# Fitting a nanobody to a DUF4333 domain-containing protein

A methionine on a helix of the target, a bacterial DUF4333 domain-containing protein, nestles among the framework and CDR3 side chains of our starting nanobody. The nanobody's other binding loops, CDR1 and CDR2, meet neighboring parts of the site. All structures and outcomes here are a model's predictions, plausible but never measured.

Target sequence: MRFLAAMAVMFVMGSHAAAHEGKATAQGVTEMFATGEAMRLVPKGATVTDTTCKSIDVAADTRYQCTVTYSD

Starting binder: EVQLVESGGGLVQPGGSLTLSCAASGSTSDIEFMAWYRQAPGKKRELVAGIFGVVHTLYMDSVKGRFTISRDNAKNSVYLQMNSLRAEDTAVYYCAAILRRGSEEYEYWGQGTLVTVSS

Numbering runs sequentially along each chain, with no antibody scheme. Each round mutates the incumbent, the best binder so far.

## Round 1

Problem: In CDR2, His56 rests on target Val42, and Leu58 on target Met39 and Val48. What follows from asparagine in place of His56 and glutamine in place of Leu58?

Solution: The pair ranks worse. The model finds no reliable binding arrangement, and this round alone cannot assign the loss to either mutation.

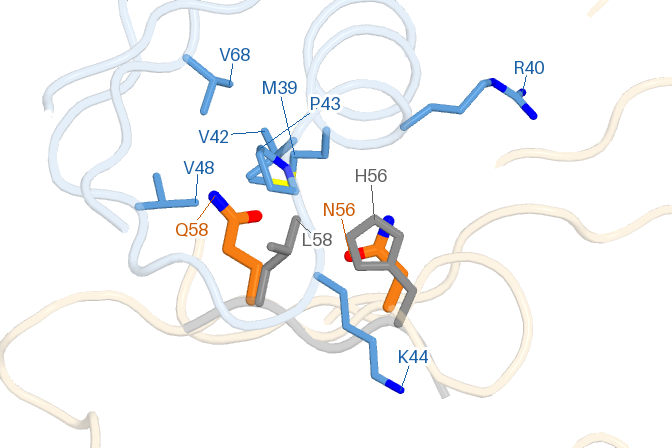
Binder Asn56 and Gln58 (orange) replace histidine and leucine (gray) near target Met39, Val42 and Val48 (blue). In every panel, a dashed line is a polar contact in that particular model; a bond that most other predictions lack is treated as absent in the text.

## Round 2

Problem: In CDR3, Ala97 grazes target Met32, while Glu107 touches target Met32 and hydrogen-bonds to target Thr30. What about valine in place of Ala97 and methionine in place of Glu107?

Solution: A predicted loss, with the binder's placement uncertain. Methionine cannot reproduce glutamate's hydrogen bonding, though the bulkier valine may also contribute.

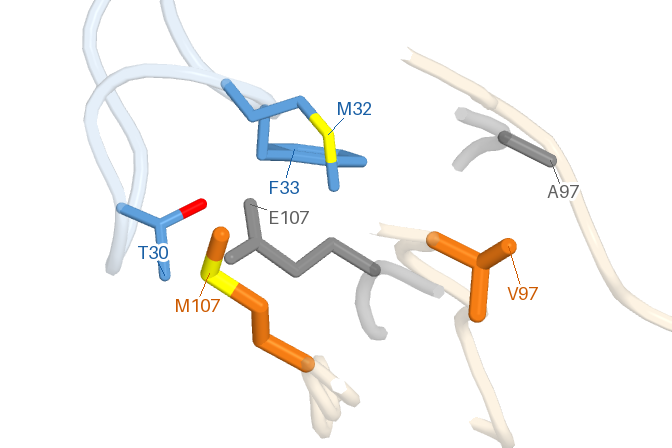
Binder Val97 and Met107 appear with target Thr30, Met32 and Phe33.

## Round 3

Problem: Binder His56 still leans on Val42 in a target loop. How does asparagine in place of His56 fare alone?

Solution: It ranks better and becomes the incumbent. Asn56 hydrogen-bonds to the backbone of target Val42, Pro43 and Gly45, so its compact amide probably suits this loop's exposed peptide groups. That points to Gln58 as the liability in round 1.

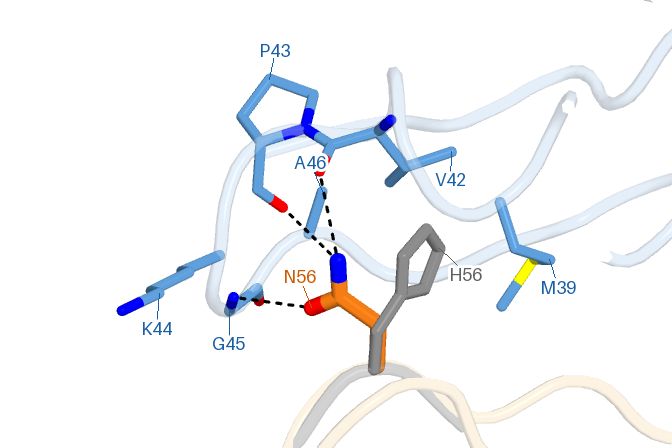
Asparagine replaces binder His56 beside target Val42, Pro43 and Gly45.

## Round 4

Problem: Leu99 in CDR3 only brushes target Phe33. Does isoleucine in place of Leu99 matter?

Solution: The ranking is about level, and leucine stays. Ile99 makes no lasting target contact, suggesting a peripheral position.

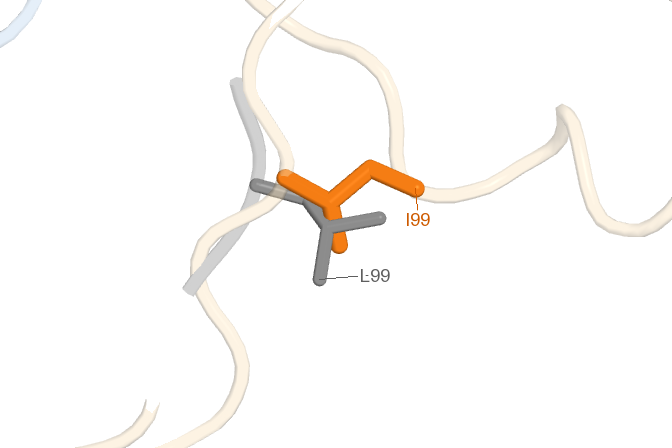
Isoleucine replaces binder Leu99, with no target residue close enough to draw.

## Round 5

Problem: Binder Leu58 lies against target Met39 in the helix and Val48 in a strand. What does asparagine in place of Leu58 do?

Solution: It ranks worse, and no dependable complex emerges. Lost hydrophobic contact may matter in this particular incumbent, but there are no new contacts to judge by.

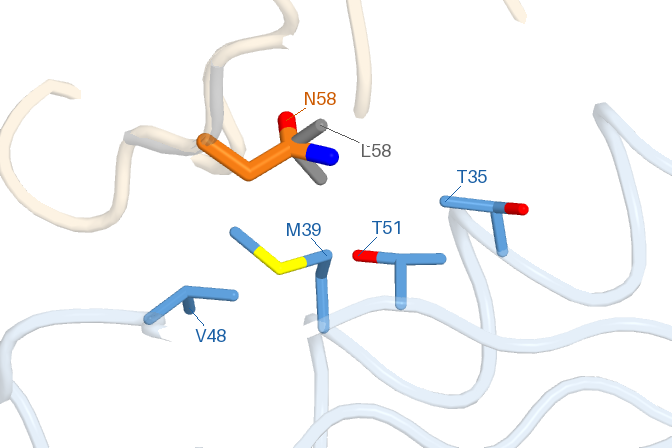
Asparagine replaces binder Leu58 near target Met39, Val48 and Thr51.

## Round 6

Problem: Phe52 in CDR2 covers target Met39 and Arg40, and Tyr106 in CDR3 skims target Phe33. What comes of glutamine in place of Phe52 and isoleucine in place of Tyr106?

Solution: The result is a predicted loss, without a trustworthy pose. Removing a flat ring from two long target side chains is a plausible cause, although neither mutation is tested alone.

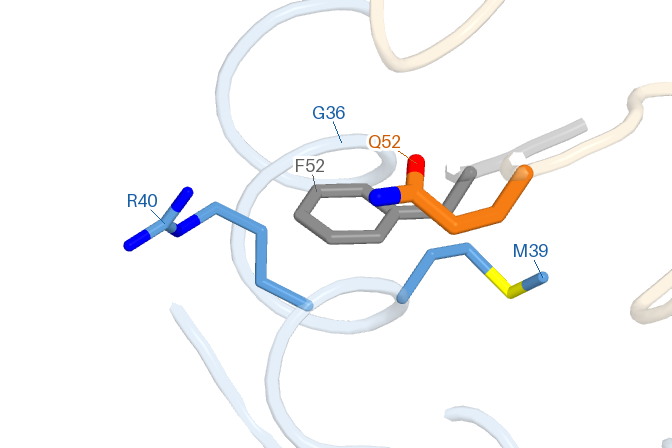
Glutamine replaces binder Phe52 near target Gly36, Met39 and Arg40.

## Round 7

Problem: The binder's own Phe33, in CDR1, lies across target Met32, Thr35, Gly36 and Met39. How does tyrosine in place of Phe33 compare?

Solution: It ranks far worse, and the model cannot place it confidently. Target Gly36 lets a ring approach the helix closely, so the added hydroxyl may be hard to accommodate with the rest of the binder as it stands.

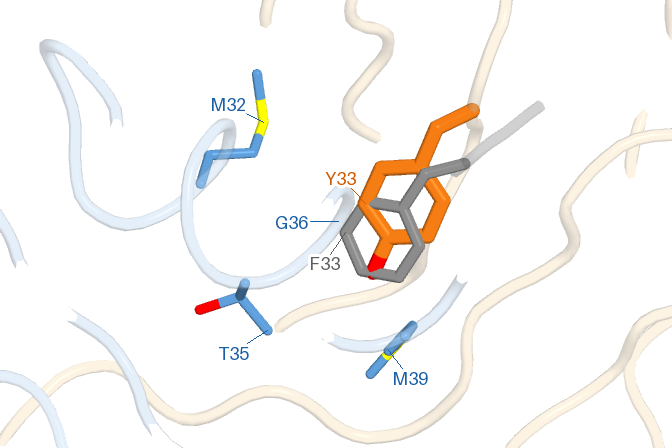
Tyrosine replaces binder Phe33 near target Met32, Thr35, Gly36 and Met39.

## Round 8

Problem: Val54 in CDR2 has no persistent contact with the target. What happens with glycine in place of Val54?

Solution: Essentially no change, so valine stays. Glycine makes no regular contact either, suggesting this side chain contributes little.

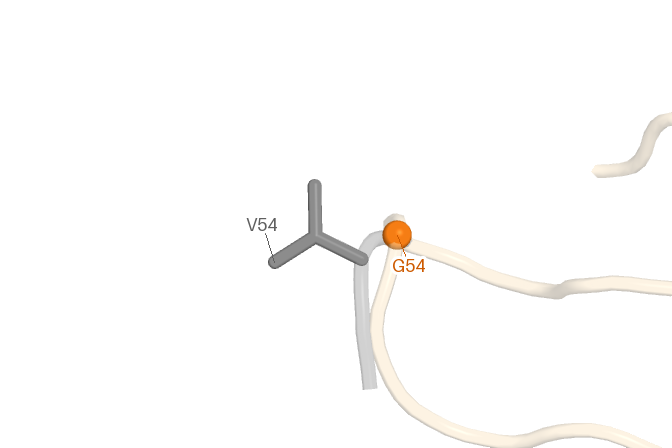
Glycine replaces binder Val54, with no target residue in drawing range.

## Round 9

Problem: Binder Phe33 spans the target helix from Met32 to Met39. What is the effect of arginine in place of Phe33?

Solution: A large predicted loss follows, with no convincing pose. A flexible, charged side chain probably suits this uncharged patch poorly.

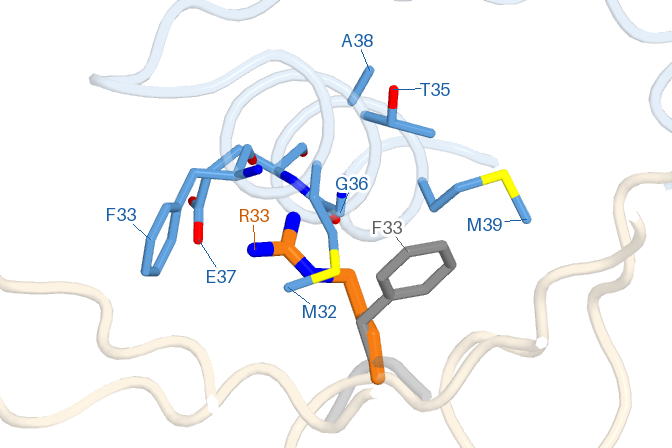
Arginine replaces binder Phe33 near target Met32, Gly36, Glu37 and Met39.

## Round 10

Problem: Glu32 in CDR1 forms a salt bridge with target Arg40. Where does tryptophan in place of Glu32 rank?

Solution: Far worse, with its binding geometry unresolved. Tryptophan removes the negative charge and adds bulk, and either could explain the drop.

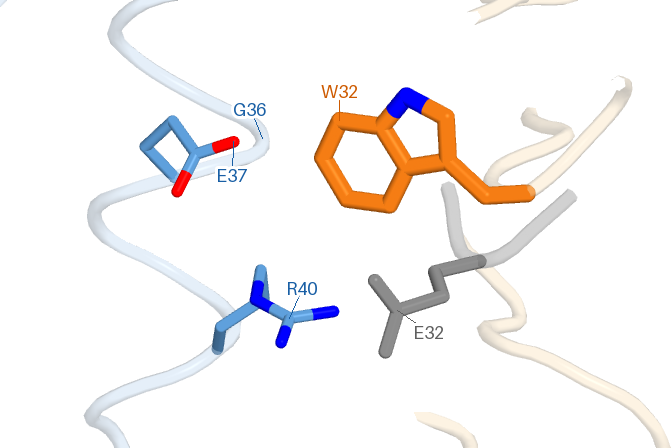
Tryptophan replaces binder Glu32 near target Gly36, Glu37 and Arg40.

## Round 11

Problem: Binder Phe33 touches target Met32 and Met39, with Thr35 and Gly36 between them. What about methionine in place of Phe33?

Solution: The predicted loss is large, and the complex is uncertain. Hydrophobicity alone seems insufficient; the patch may need a broad, rigid ring.

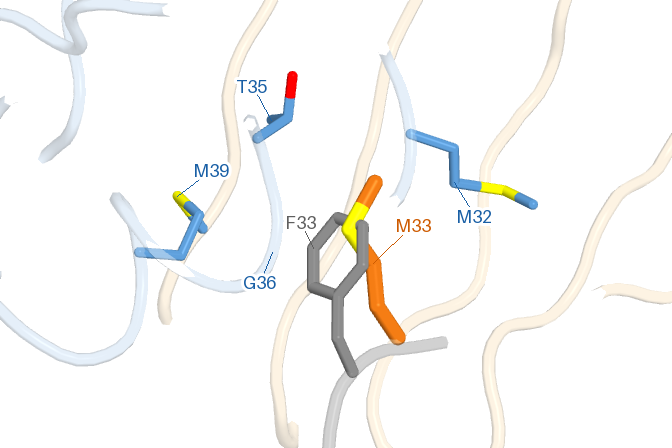
Methionine replaces binder Phe33 near target Met32, Thr35, Gly36 and Met39.

## Round 12

Problem: Binder Phe33 lies on the target helix, Val54 has no regular partner, and Leu58 meets target Met39 and Val48. What results from combining tyrosine in place of Phe33, glycine in place of Val54 and asparagine in place of Leu58?

Solution: The combination ranks better, and all three mutations carry forward. Tyr33 rests on target Thr35, Gly36 and Met39, while Gly54 remains unengaged. Asn58 keeps contact with target Met39 and Val48 and adds a hydrogen bond to target Thr51.

Singly, these mutations give a large predicted loss, no change and a predicted loss, so their effects do not add. Perhaps Tyr33 and Asn58 together allow a seating that neither supports alone.

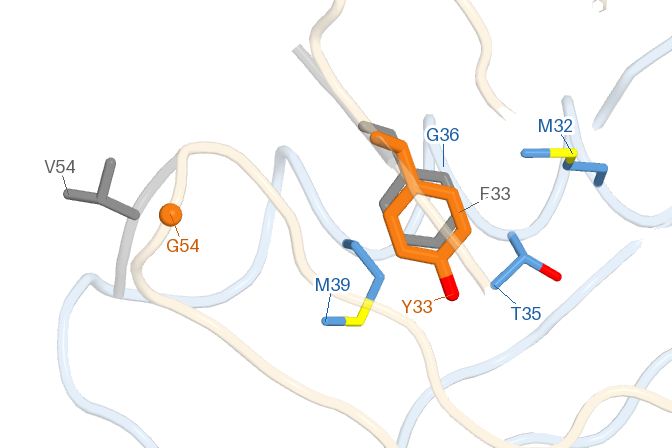
Binder Tyr33 and Gly54 appear with target Met32, Thr35, Gly36 and Met39.

## Round 13

Problem: Binder Phe52 sits against target Met39 and Arg40. How does tryptophan in place of Phe52 fare?

Solution: It ranks worse. Trp52 keeps both partners and also reaches target Gly36, but binder Glu32 loses its salt bridge to target Arg40. The larger ring apparently costs more than its extra contact is worth.

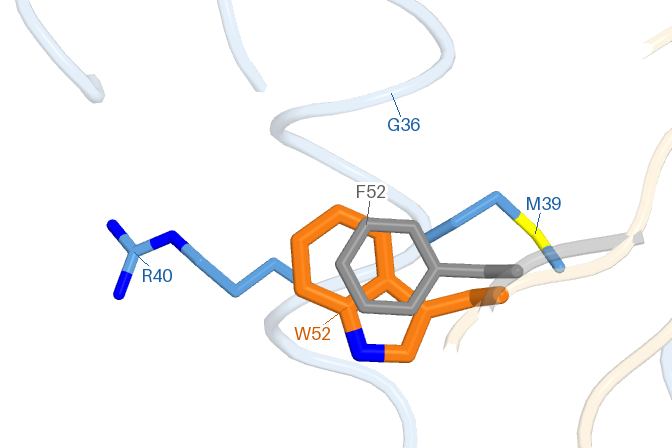
Tryptophan replaces binder Phe52 near target Gly36, Met39 and Arg40.

## Round 14

Problem: Binder Asn58 touches target Met39 and Val48 and hydrogen-bonds to target Thr51. What happens with leucine back in place of Asn58?

Solution: The reversal brings a large predicted loss and no reliable pose. As in round 7, binder Tyr33 fares badly alongside Leu58, which supports the inference that the tyrosine depends on Asn58.

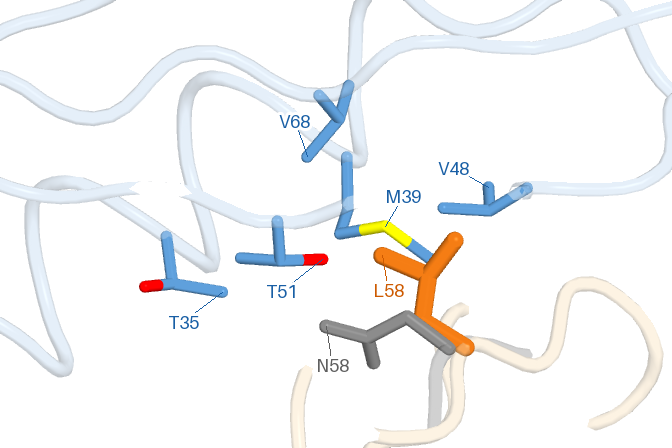
Leucine replaces binder Asn58 near target Met39, Val48 and Thr51.

## Round 15

Problem: Glu105 in CDR3 contacts target Phe33 and lies near target Glu37. What does proline in place of Glu105 bring?

Solution: A predicted gain, and a new incumbent. Pro105 retains the contact with target Phe33 and probably helps by removing repulsion between two negative charges. Elsewhere, binder Ala35 now meets target Met32, while binder Val55 leaves target Lys44.

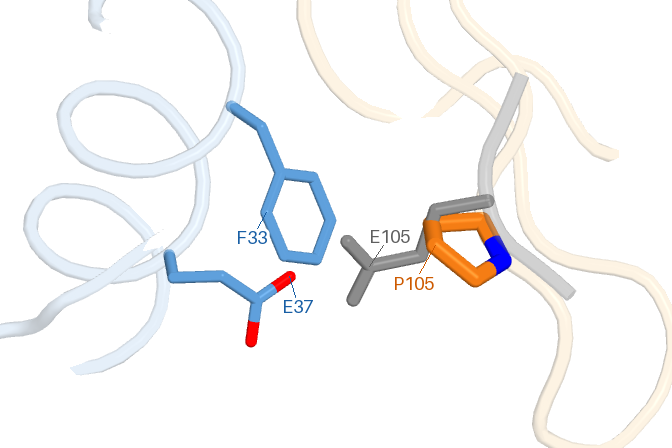
Proline replaces binder Glu105 near target Phe33 and Glu37.

## Round 16

Problem: In CDR3, Ser103 has no stable target contact and Pro105 rests on target Phe33. What about glycine in place of Ser103 and alanine in place of Pro105?

Solution: This pair ranks better, and both are kept. Ala105 still touches target Phe33, Gly103 remains unengaged, and binder Val55 regains target Lys44. A more flexible loop may settle more comfortably while position 105 stays uncharged, but neither mutation can be credited alone.

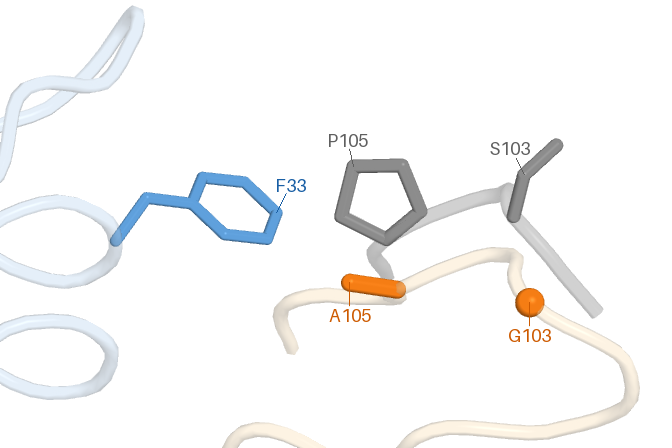
Binder Gly103 and Ala105 appear with target Phe33.

## Round 17

Problem: Binder Asn58 lies against target Met39 and Val48, hydrogen-bonded to target Thr51. How does aspartate in place of Asn58 compare?

Solution: It ranks far worse. Asp58 keeps the same contacts, though binder framework residue Leu47 loses touch with target Thr51. The contacts hardly explain so large a drop; the cost of holding a charge against nonpolar side chains might.

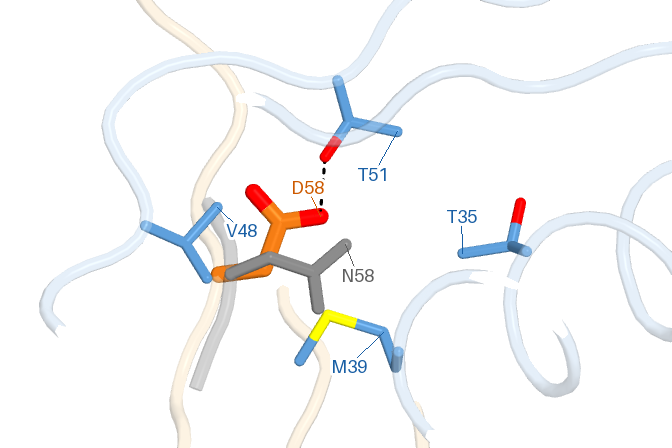
Aspartate replaces binder Asn58 near target Met39, Val48 and Thr51.

## Round 18

Problem: At the base of CDR3, Ala96 presses against target Met32 and Ala97 just reaches it. What follows from glycine in place of Ala96 and proline in place of Ala97?

Solution: The model gives a large predicted loss and no settled pose. Glycine removes a methyl group beside target Met32, and proline may distort the binder's backbone. Either or both could be responsible.

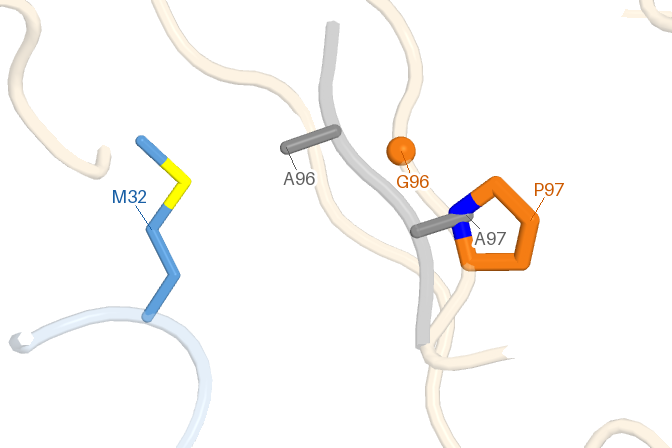
Binder Gly96 and Pro97 appear with target Met32.

## What this target wants

The best design is the incumbent from round 16. It carries Tyr33, Gly54, Asn56, Asn58, Gly103 and Ala105, and ranks far better than the start, with moderate confidence in its predicted interface.

Final binder: EVQLVESGGGLVQPGGSLTLSCAASGSTSDIEYMAWYRQAPGKKRELVAGIFGGVNTNYMDSVKGRFTISRDNAKNSVYLQMNSLRAEDTAVYYCAAILRRGGEAYEYWGQGTLVTVSS

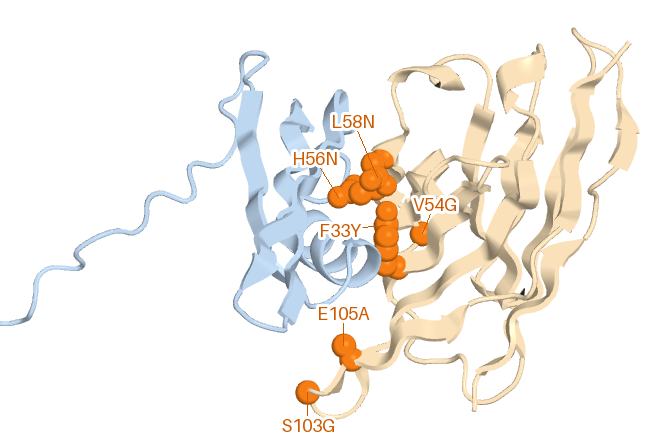
The final complex shows the target in pale blue, the binder in pale orange and the mutated side chains as orange spheres.

Around target Met32, the predictions favor keeping the binder's cradle of small Ala35 and Ala96 and larger Tyr37, Ile98 and Trp109, with Glu107 hydrogen-bonding to target Thr30. This advice rests mostly on contacts, since none of these residues is mutated alone.

Along the target helix, they favor an aromatic ring at binder position 33, phenylalanine at 52, and complementary charges: binder Glu32 for target Arg40, and binder Arg100 for target Glu37. Binder position 105 does better with a small, uncharged residue against target Phe33.

Toward the target's loop and strand, they favor short, neutral amides: binder Asn56 for the loop backbone and Asn58 for target Thr51. Treat binder Asn58 and Tyr33 as a pair, because their predicted gain appears only together, in designs that also carry Gly54.

The predictions argue against arginine or methionine at binder position 33, tryptophan at 32 or 52, aspartate and probably glutamine at 58, and glycine with proline at 96 and 97.